The starting design, a 67-residue minibinder, sat against a sheet in its target, a DUF4242 domain-containing protein from Mycobacterium. All structures and binding effects described here were computed, not measured.

Target sequence: MSGRAHGTRYFLAEWYRGELDQDEIDRIAARLDESSQSVSAGGASVRRVMTMAVPAGEWMFGIFEADSADTVEQVCRHAGMAPQQLNPAVEDRVRGTWHRDDSTLSGND

Starting design: SFVPINLLLVTPGGLPIYVNVLVNLDKEYSEDDKRQIKSILELIQEKIYKKFGVGPDFDEVFKVRVN

Modelled complex:
Amino acid sequence: MSGRAHGTRYFLAEWYRGELDQDEIDRIAARLDESSQSVSAGGASVRRVMTMAVPAGEWMFGIFEADSADTVEQVCRHAGMAPQQLNPAVEDRVRGTWHRDDSTLSGND
Amino acid sequence: SFVPINLLLVTPGGLPIYVNVLVNLDKEYSEDDKRQIKSILELIQEKIYKKFGVGPDFDEVFKVRVN
Repeated sequence: MSGRAHGTRYFLAEWYRGELDQDEIDRIAARLDESSQSVSAGGASVRRVMTMAVPAGEWMFGIFEADSADTVEQVCRHAGMAPQQLNPAVEDRVRGTWHRDDSTLSGND
Repeated sequence: SFVPINLLLVTPGGLPIYVNVLVNLDKEYSEDDKRQIKSILELIQEKIYKKFGVGPDFDEVFKVRVN
């Protein structure tokens, strides 16, 4: 009975990227936004929620809200930023099948 | 539009690590949205922790930004 309006709408893209200074970080975010707007104009649903850069690790992350992982990959490739890895968000109830308890009432929220 | 946030982390060996976050605040997030975003932030936190021995506490940042 689950699964009504559920469904993953948020996705994590990862890139390995050396030489990230502030200008490059800003340019990447702008390119991802421009690409998201272009892909959305074609009928898909996608937007960038945030990007995170960790220059010391040569690493960048992007969080997107989208209708599918394929749409996110399309946006990233259009922006010249093919992701090294792309993962959907994990729903809480999947993680909540613990069983140990921790949880007081069945209303474990 | 971007809302920049710079987080400074210090590894156990004393090395400063910066995390630059550019957040798009163009909508209000439902509780389901927040749950999904938080699951991704926790994954990122774990990845950074595994590499550097320290991870950002996005809970505080998320509460401030989606208030």

The binder's second strand paired with the target's backbone at Val49, Thr51 and Ala53, while its first helix lay across target Tyr10, Leu12, Met52 and Phe61. Below, residues belong to the binder unless marked as the target's. Each variant was compared with the parent sequence, the best design up to that point, and only improvements were carried forward.

## Lys51Tyr

Lys51, in the first helix, touched target Trp59 and hydrogen-bonded to the backbone of target Gly57. Versus the parent sequence, Lys51Tyr was predicted to be an equally good binder. Tyrosine kept the tryptophan contact but lost the hydrogen bond, which was apparently dispensable.

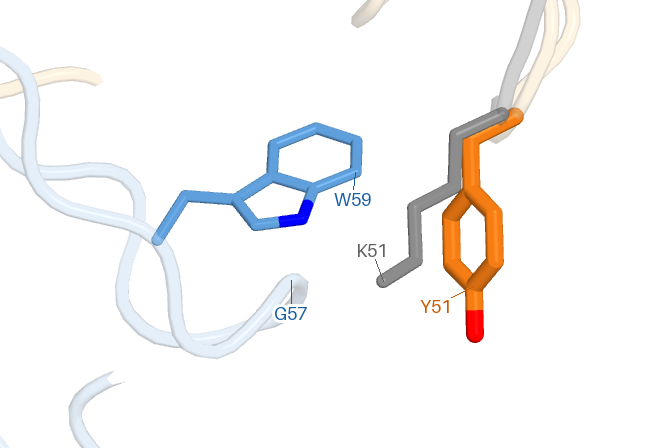
Lys51Tyr near target Gly57 and Trp59, with the old side chain gray, the new one orange and target residues blue. These views use one predicted model apiece and draw its polar contacts as dashes; only those that persist from model to model count as bonds in the text.

## Leu22Val

Leu22, in the pairing strand, rested against target Ile25. With valine there, predicted binding was comparable. That contact disappeared, but hydrogen bonds from the backbone to target Arg48 and Thr51 survived, suggesting that the backbone mattered more here.

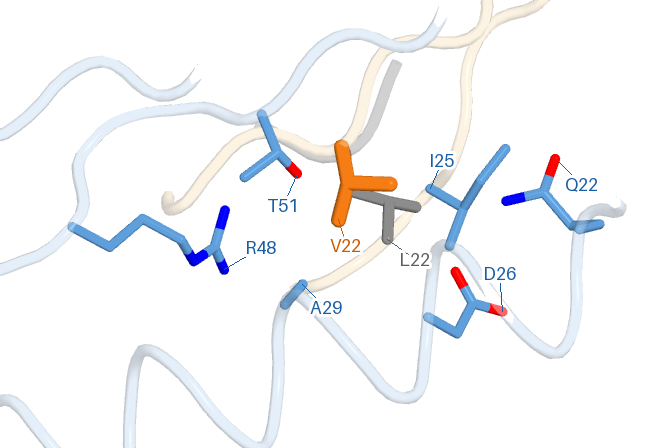
Leu22Val near target Ile25, Arg48 and Thr51.

## Ile44Ala

Ile44, in the first helix, met target Leu12, Met52 and Phe61. The alanine variant was modelled to bind as strongly as the parent sequence. Alanine reached only target Phe61, and the binder shifted. New contacts from Leu15 and Ile17 to target Val54 may have compensated.

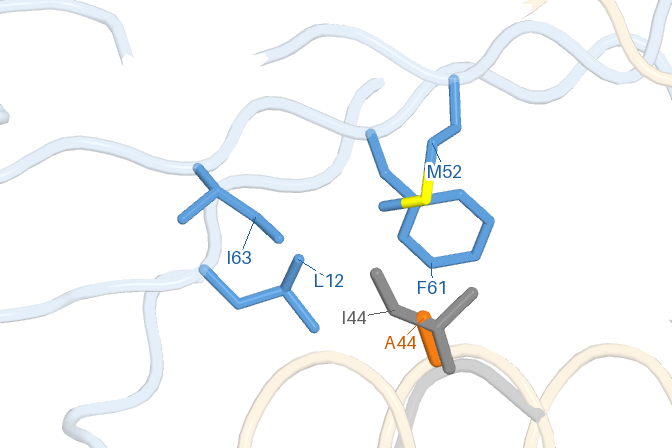
Ile44Ala near target Leu12, Met52 and Phe61.

## Ile48Leu

One turn along, Ile48 touched target Phe61. With Ile48Leu, the modelled binder appeared to hold just as tightly. Leucine also reached target Val54 and Trp59, but losses elsewhere, including Arg35's salt bridge to target Asp92, perhaps offset this.

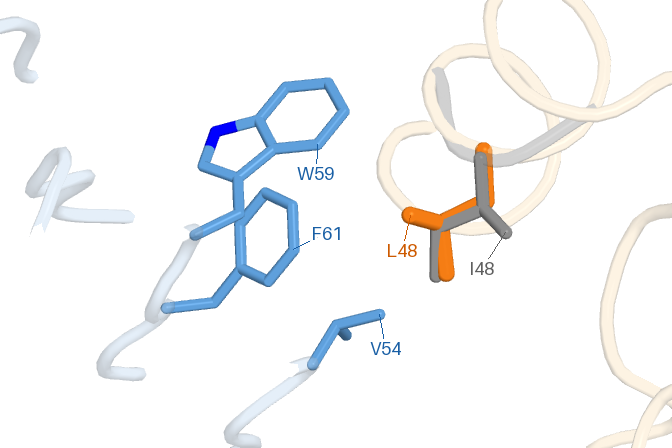
Ile48Leu near target Val54, Trp59 and Phe61.

## Val19Asp

Val19, in the pairing strand, lay against target Val54. Introducing aspartate lowered predicted binding. It kept that contact and hydrogen-bonded to the backbone of target Ala56, but the binder shifted and Asn20 lost its backbone pairing with target Ala53. A charged residue with little liking for strands probably unsettled this edge.

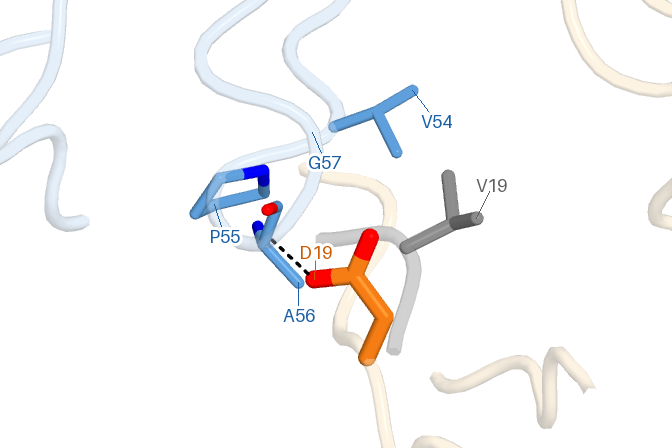
Val19Asp near target Val54 and Ala56, with the parent laid onto the variant's pose.

## Ile40Leu

Ile40, midway along the first helix, sat among target Tyr10, Phe11, Leu12, Ile63 and Ala89. Ile40Leu was predicted to be the stronger binder and became the parent sequence. Leucine touched the same residues, while Leu43 gained a contact with target Asn87 and the salt bridges to target Arg9 were lost. Leucine branches farther from the backbone, which may have suited both the helix and this hydrophobic patch.

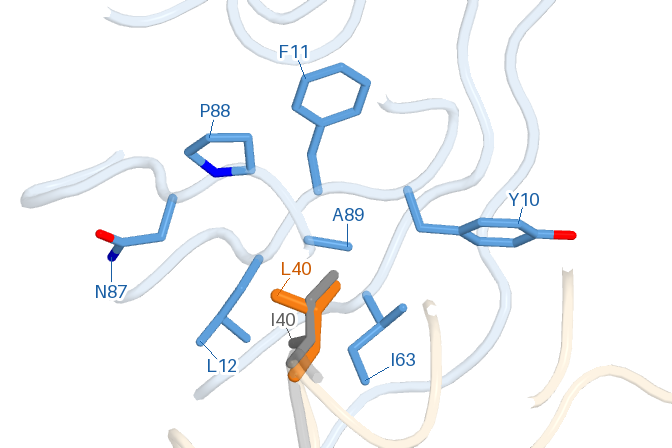
Ile40Leu among target Tyr10, Phe11, Leu12, Ile63 and Ala89.

## Asp33Trp

Asp33, early in the first helix, touched and hydrogen-bonded to target Tyr10, close to the like-charged target Glu65. With tryptophan there, binding was expected to be poorer. The charge repulsion and hydrogen bond both vanished, leaving only packing against the tyrosine. The large, rigid ring may have fitted badly.

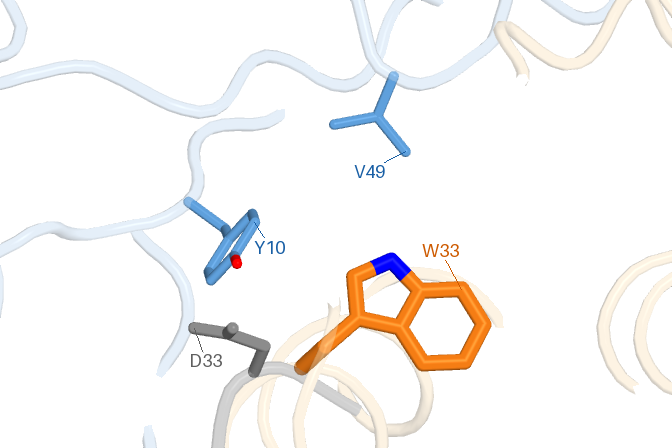
Asp33Trp near target Tyr10 and Val49.

## Phe58Leu

Phe58, in the loop after the first helix, contacted target Met52. The leucine variant was computed to bind as strongly as the parent sequence. Leucine made no lasting target contact, so the ring's direct contribution was probably small.

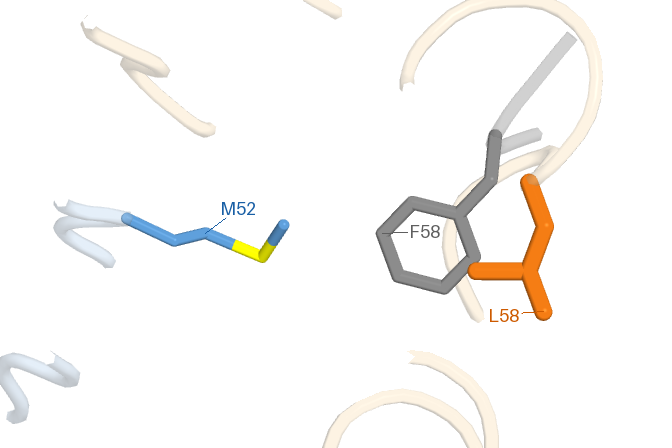
Phe58Leu near target Met52.

## Asp33Glu

This mutation lengthened the acidic side chain bonded to target Tyr10. With Asp33Glu, predicted binding appeared just as tight. Glutamate kept that bond and formed a salt bridge with target Arg9, but remained near target Glu65. Hydrogen bonds lost elsewhere may have cancelled any gain.

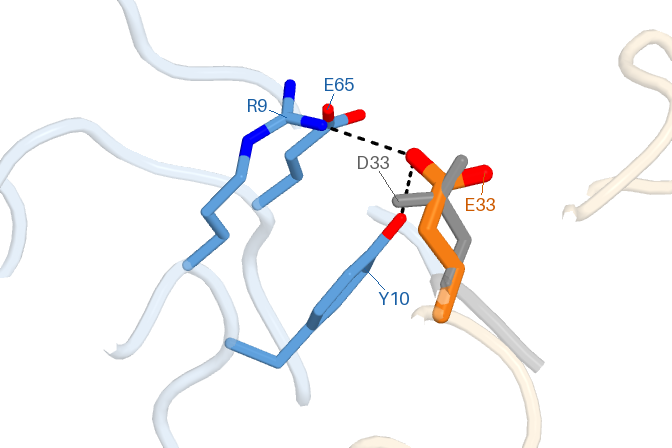
Asp33Glu near target Arg9, Tyr10 and Glu65.

## Ile37Lys

Ile37, in the first helix, leaned on target Tyr10. Introducing lysine sharply lowered predicted binding. The variant could not be placed reliably on the target, so its contacts were unknown. Burying a charge between helix and sheet was a plausible cause.

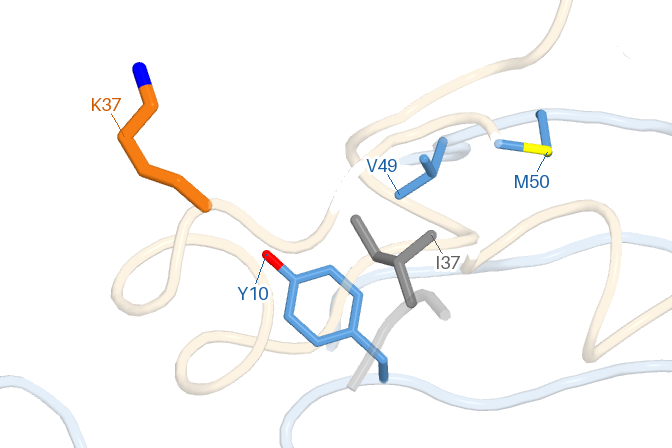
Ile37Lys laid onto the parent's pose, near target Tyr10, Val49 and Met50.

## Leu41Arg

Leu41, on the same helix face, touched target Met50, Met52 and Ile63. Versus the parent sequence, Leu41Arg was predicted to be a far weaker binder. Arginine retained only target Met52, the binder shifted, and the pairing strand lost hydrogen bonds to target Gln22 and Arg48. This hydrophobic surface probably could not accommodate a charge.

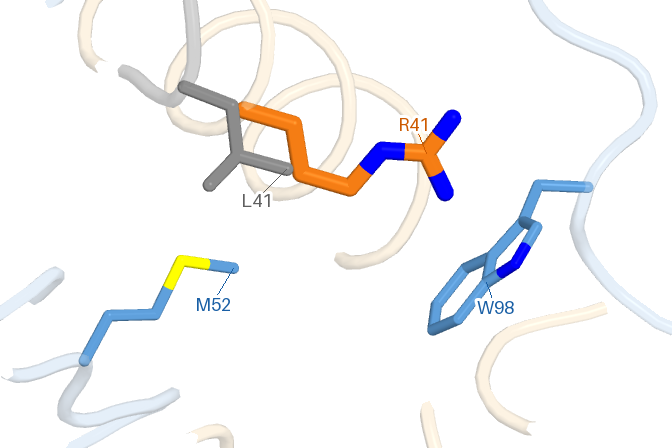
Leu41Arg near target Met52 and Trp98, with the parent laid onto the variant's pose.

## Arg65Ile

Arg65, in the second helix, had no persistent target contact. With isoleucine there, predicted binding was better, and Arg65Ile joined Ile40Leu in the parent sequence. Isoleucine only grazed target Met50, too little to explain the result. The effect may have been indirect: among other gains and losses, Tyr29 reached target Val49 and Lys47 hydrogen-bonded to target Gln85.

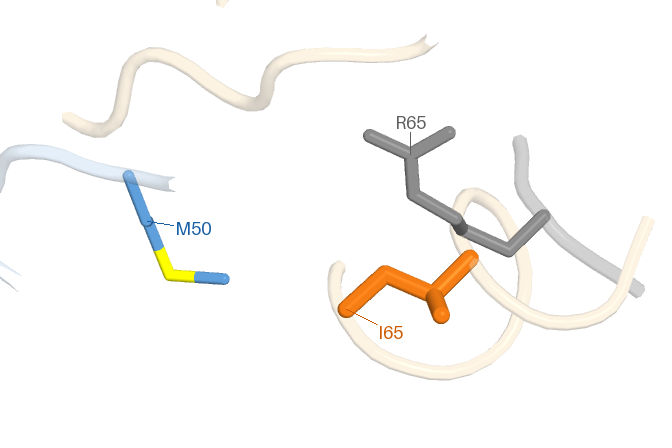
Arg65Ile near target Met50, with the earlier binder laid onto the variant's pose.

## Glu42Asp

Glu42, in the first helix, merely brushed target Arg95 and Trp98. The aspartate variant was modelled to bind as strongly as the parent sequence. The shorter acid held no stable contact, consistent with a peripheral position.

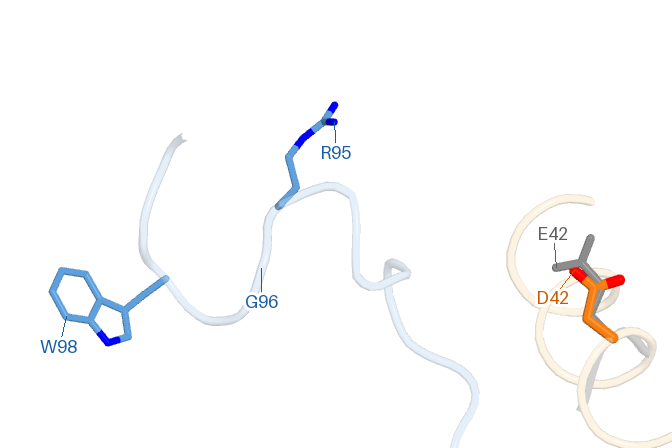
Glu42Asp near target Arg95 and Trp98.

## Phe52Val

Phe52, late in the first helix, rested on target Gly57. With Phe52Val, the modelled binder appeared to hold just as tightly. Valine lost that contact, which presumably had contributed little.

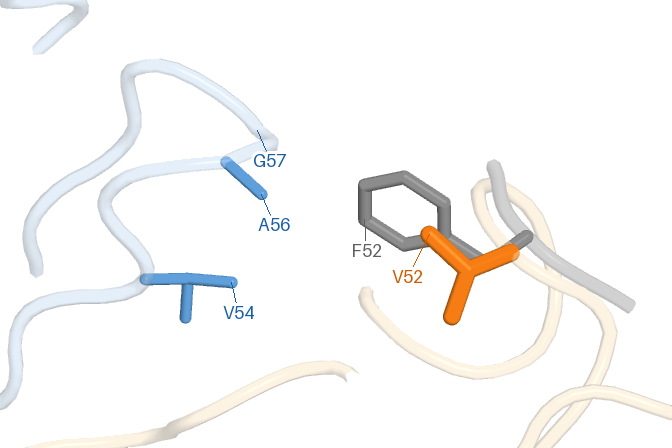
Phe52Val near target Val54, Ala56 and Gly57.

## Gln36Tyr

Gln36, in the first helix, hydrogen-bonded to the target's backbone at Gly7, Arg9 and Tyr10. Introducing tyrosine left predicted binding intact. The ring lost those bonds but added contacts with target Val90 and Glu91, so broader packing may have replaced them.

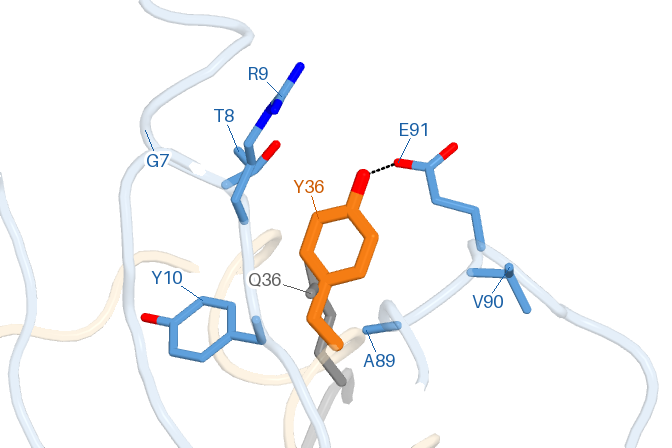
Gln36Tyr near target Gly7, Arg9, Tyr10, Val90 and Glu91.

## Asp33Met

In the current parent sequence, Asp33 had a salt bridge to target Arg9 as well as its bond to target Tyr10. Asp33Met was predicted to be an equally good binder. Methionine simply packed against both and removed the repulsion with target Glu65. This suggested that tryptophan's shape, more than the lost hydrogen bond, had been the earlier problem.

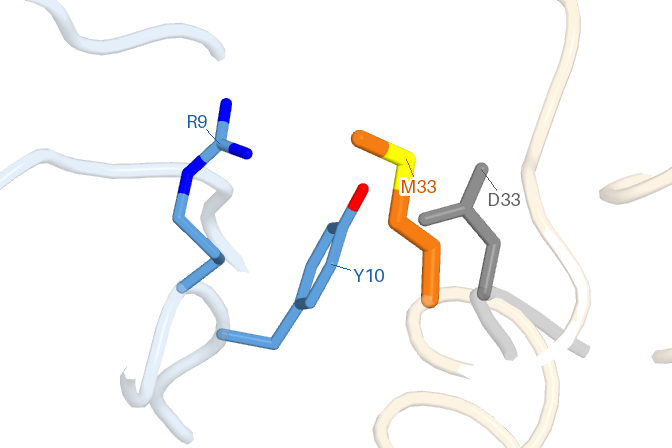
Asp33Met near target Arg9 and Tyr10.

## Tyr18Ile

Tyr18, in the pairing strand, only skimmed target Ala53, Val54 and Pro55. With isoleucine there, binding was expected to be comparable. Its contacts were equally faint, so neither side chain seemed to offer the target much.

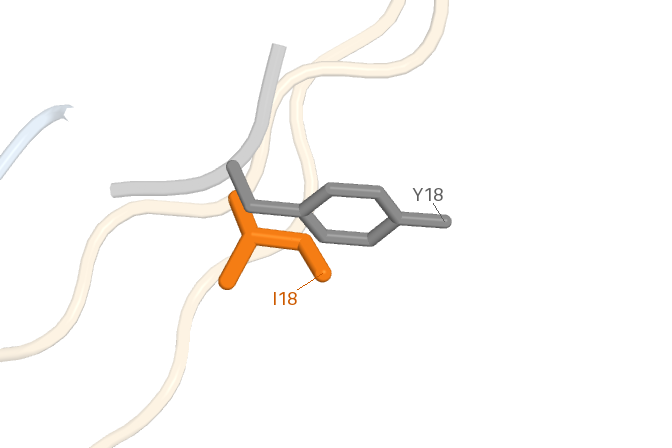
Tyr18Ile, with no target residue close enough to be drawn.

## Leu40Phe

Leu40 occupied the patch formed by target Tyr10, Phe11, Leu12, Ile63 and Ala89. The phenylalanine variant was computed to bind as strongly as the parent sequence. The ring kept these contacts and added target Pro88, so the site apparently had room for extra bulk without rewarding it.

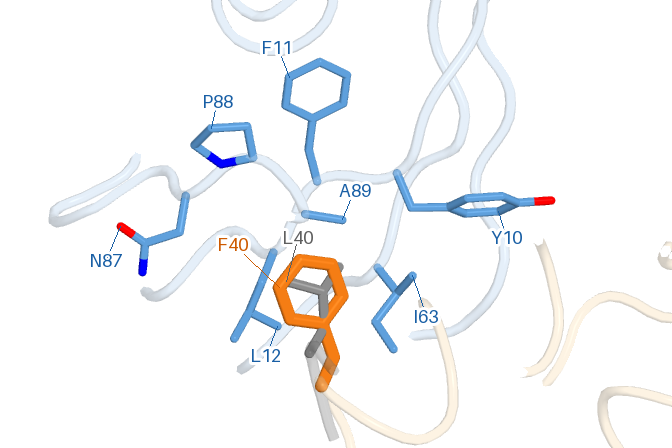
Leu40Phe among target Tyr10, Leu12, Ile63, Pro88 and Ala89.

## Phe58Asn

The loop residue Phe58 still lay against target Met52. With Phe58Asn, the modelled binder appeared to hold far less tightly. Asparagine lost that contact, but so had leucine at no cost, so this loss did not explain the result. The position probably needed a hydrophobic side chain, perhaps to support the binder's own fold.

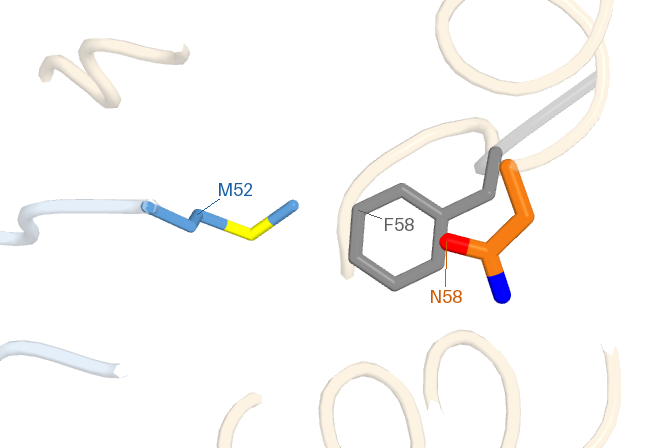
Phe58Asn near target Met52.

The best design combined Ile40Leu and Arg65Ile and was predicted to bind far better than the starting design.

Final sequence: SFVPINLLLVTPGGLPIYVNVLVNLDKEYSEDDKRQIKSLLELIQEKIYKKFGVGPDFDEVFKVIVN

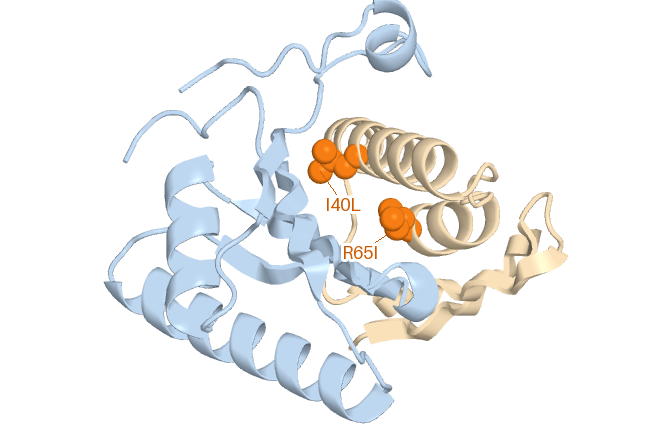
The final complex, with the target pale blue, the binder pale orange, and the Ile40Leu and Arg65Ile side chains as orange spheres.

For this target, the predictions favored a strand paired through the backbones of residues 20, 22 and 24, beside a helix presenting a hydrophobic face to the sheet. On that face, position 40 did best with leucine or phenylalanine, supported by nonpolar Ile37 and Leu41. Position 58 accepted phenylalanine or leucine, and position 65 preferred isoleucine to arginine. Positions 18, 22, 36, 42, 44, 48, 51 and 52 each tolerated the one substitution tried, and position 33 accepted either acid or methionine. The predictions argued against tryptophan at 33 and aspartate at 19, and most strongly against positive charge at 37 or 41 and a small polar side chain such as asparagine at 58.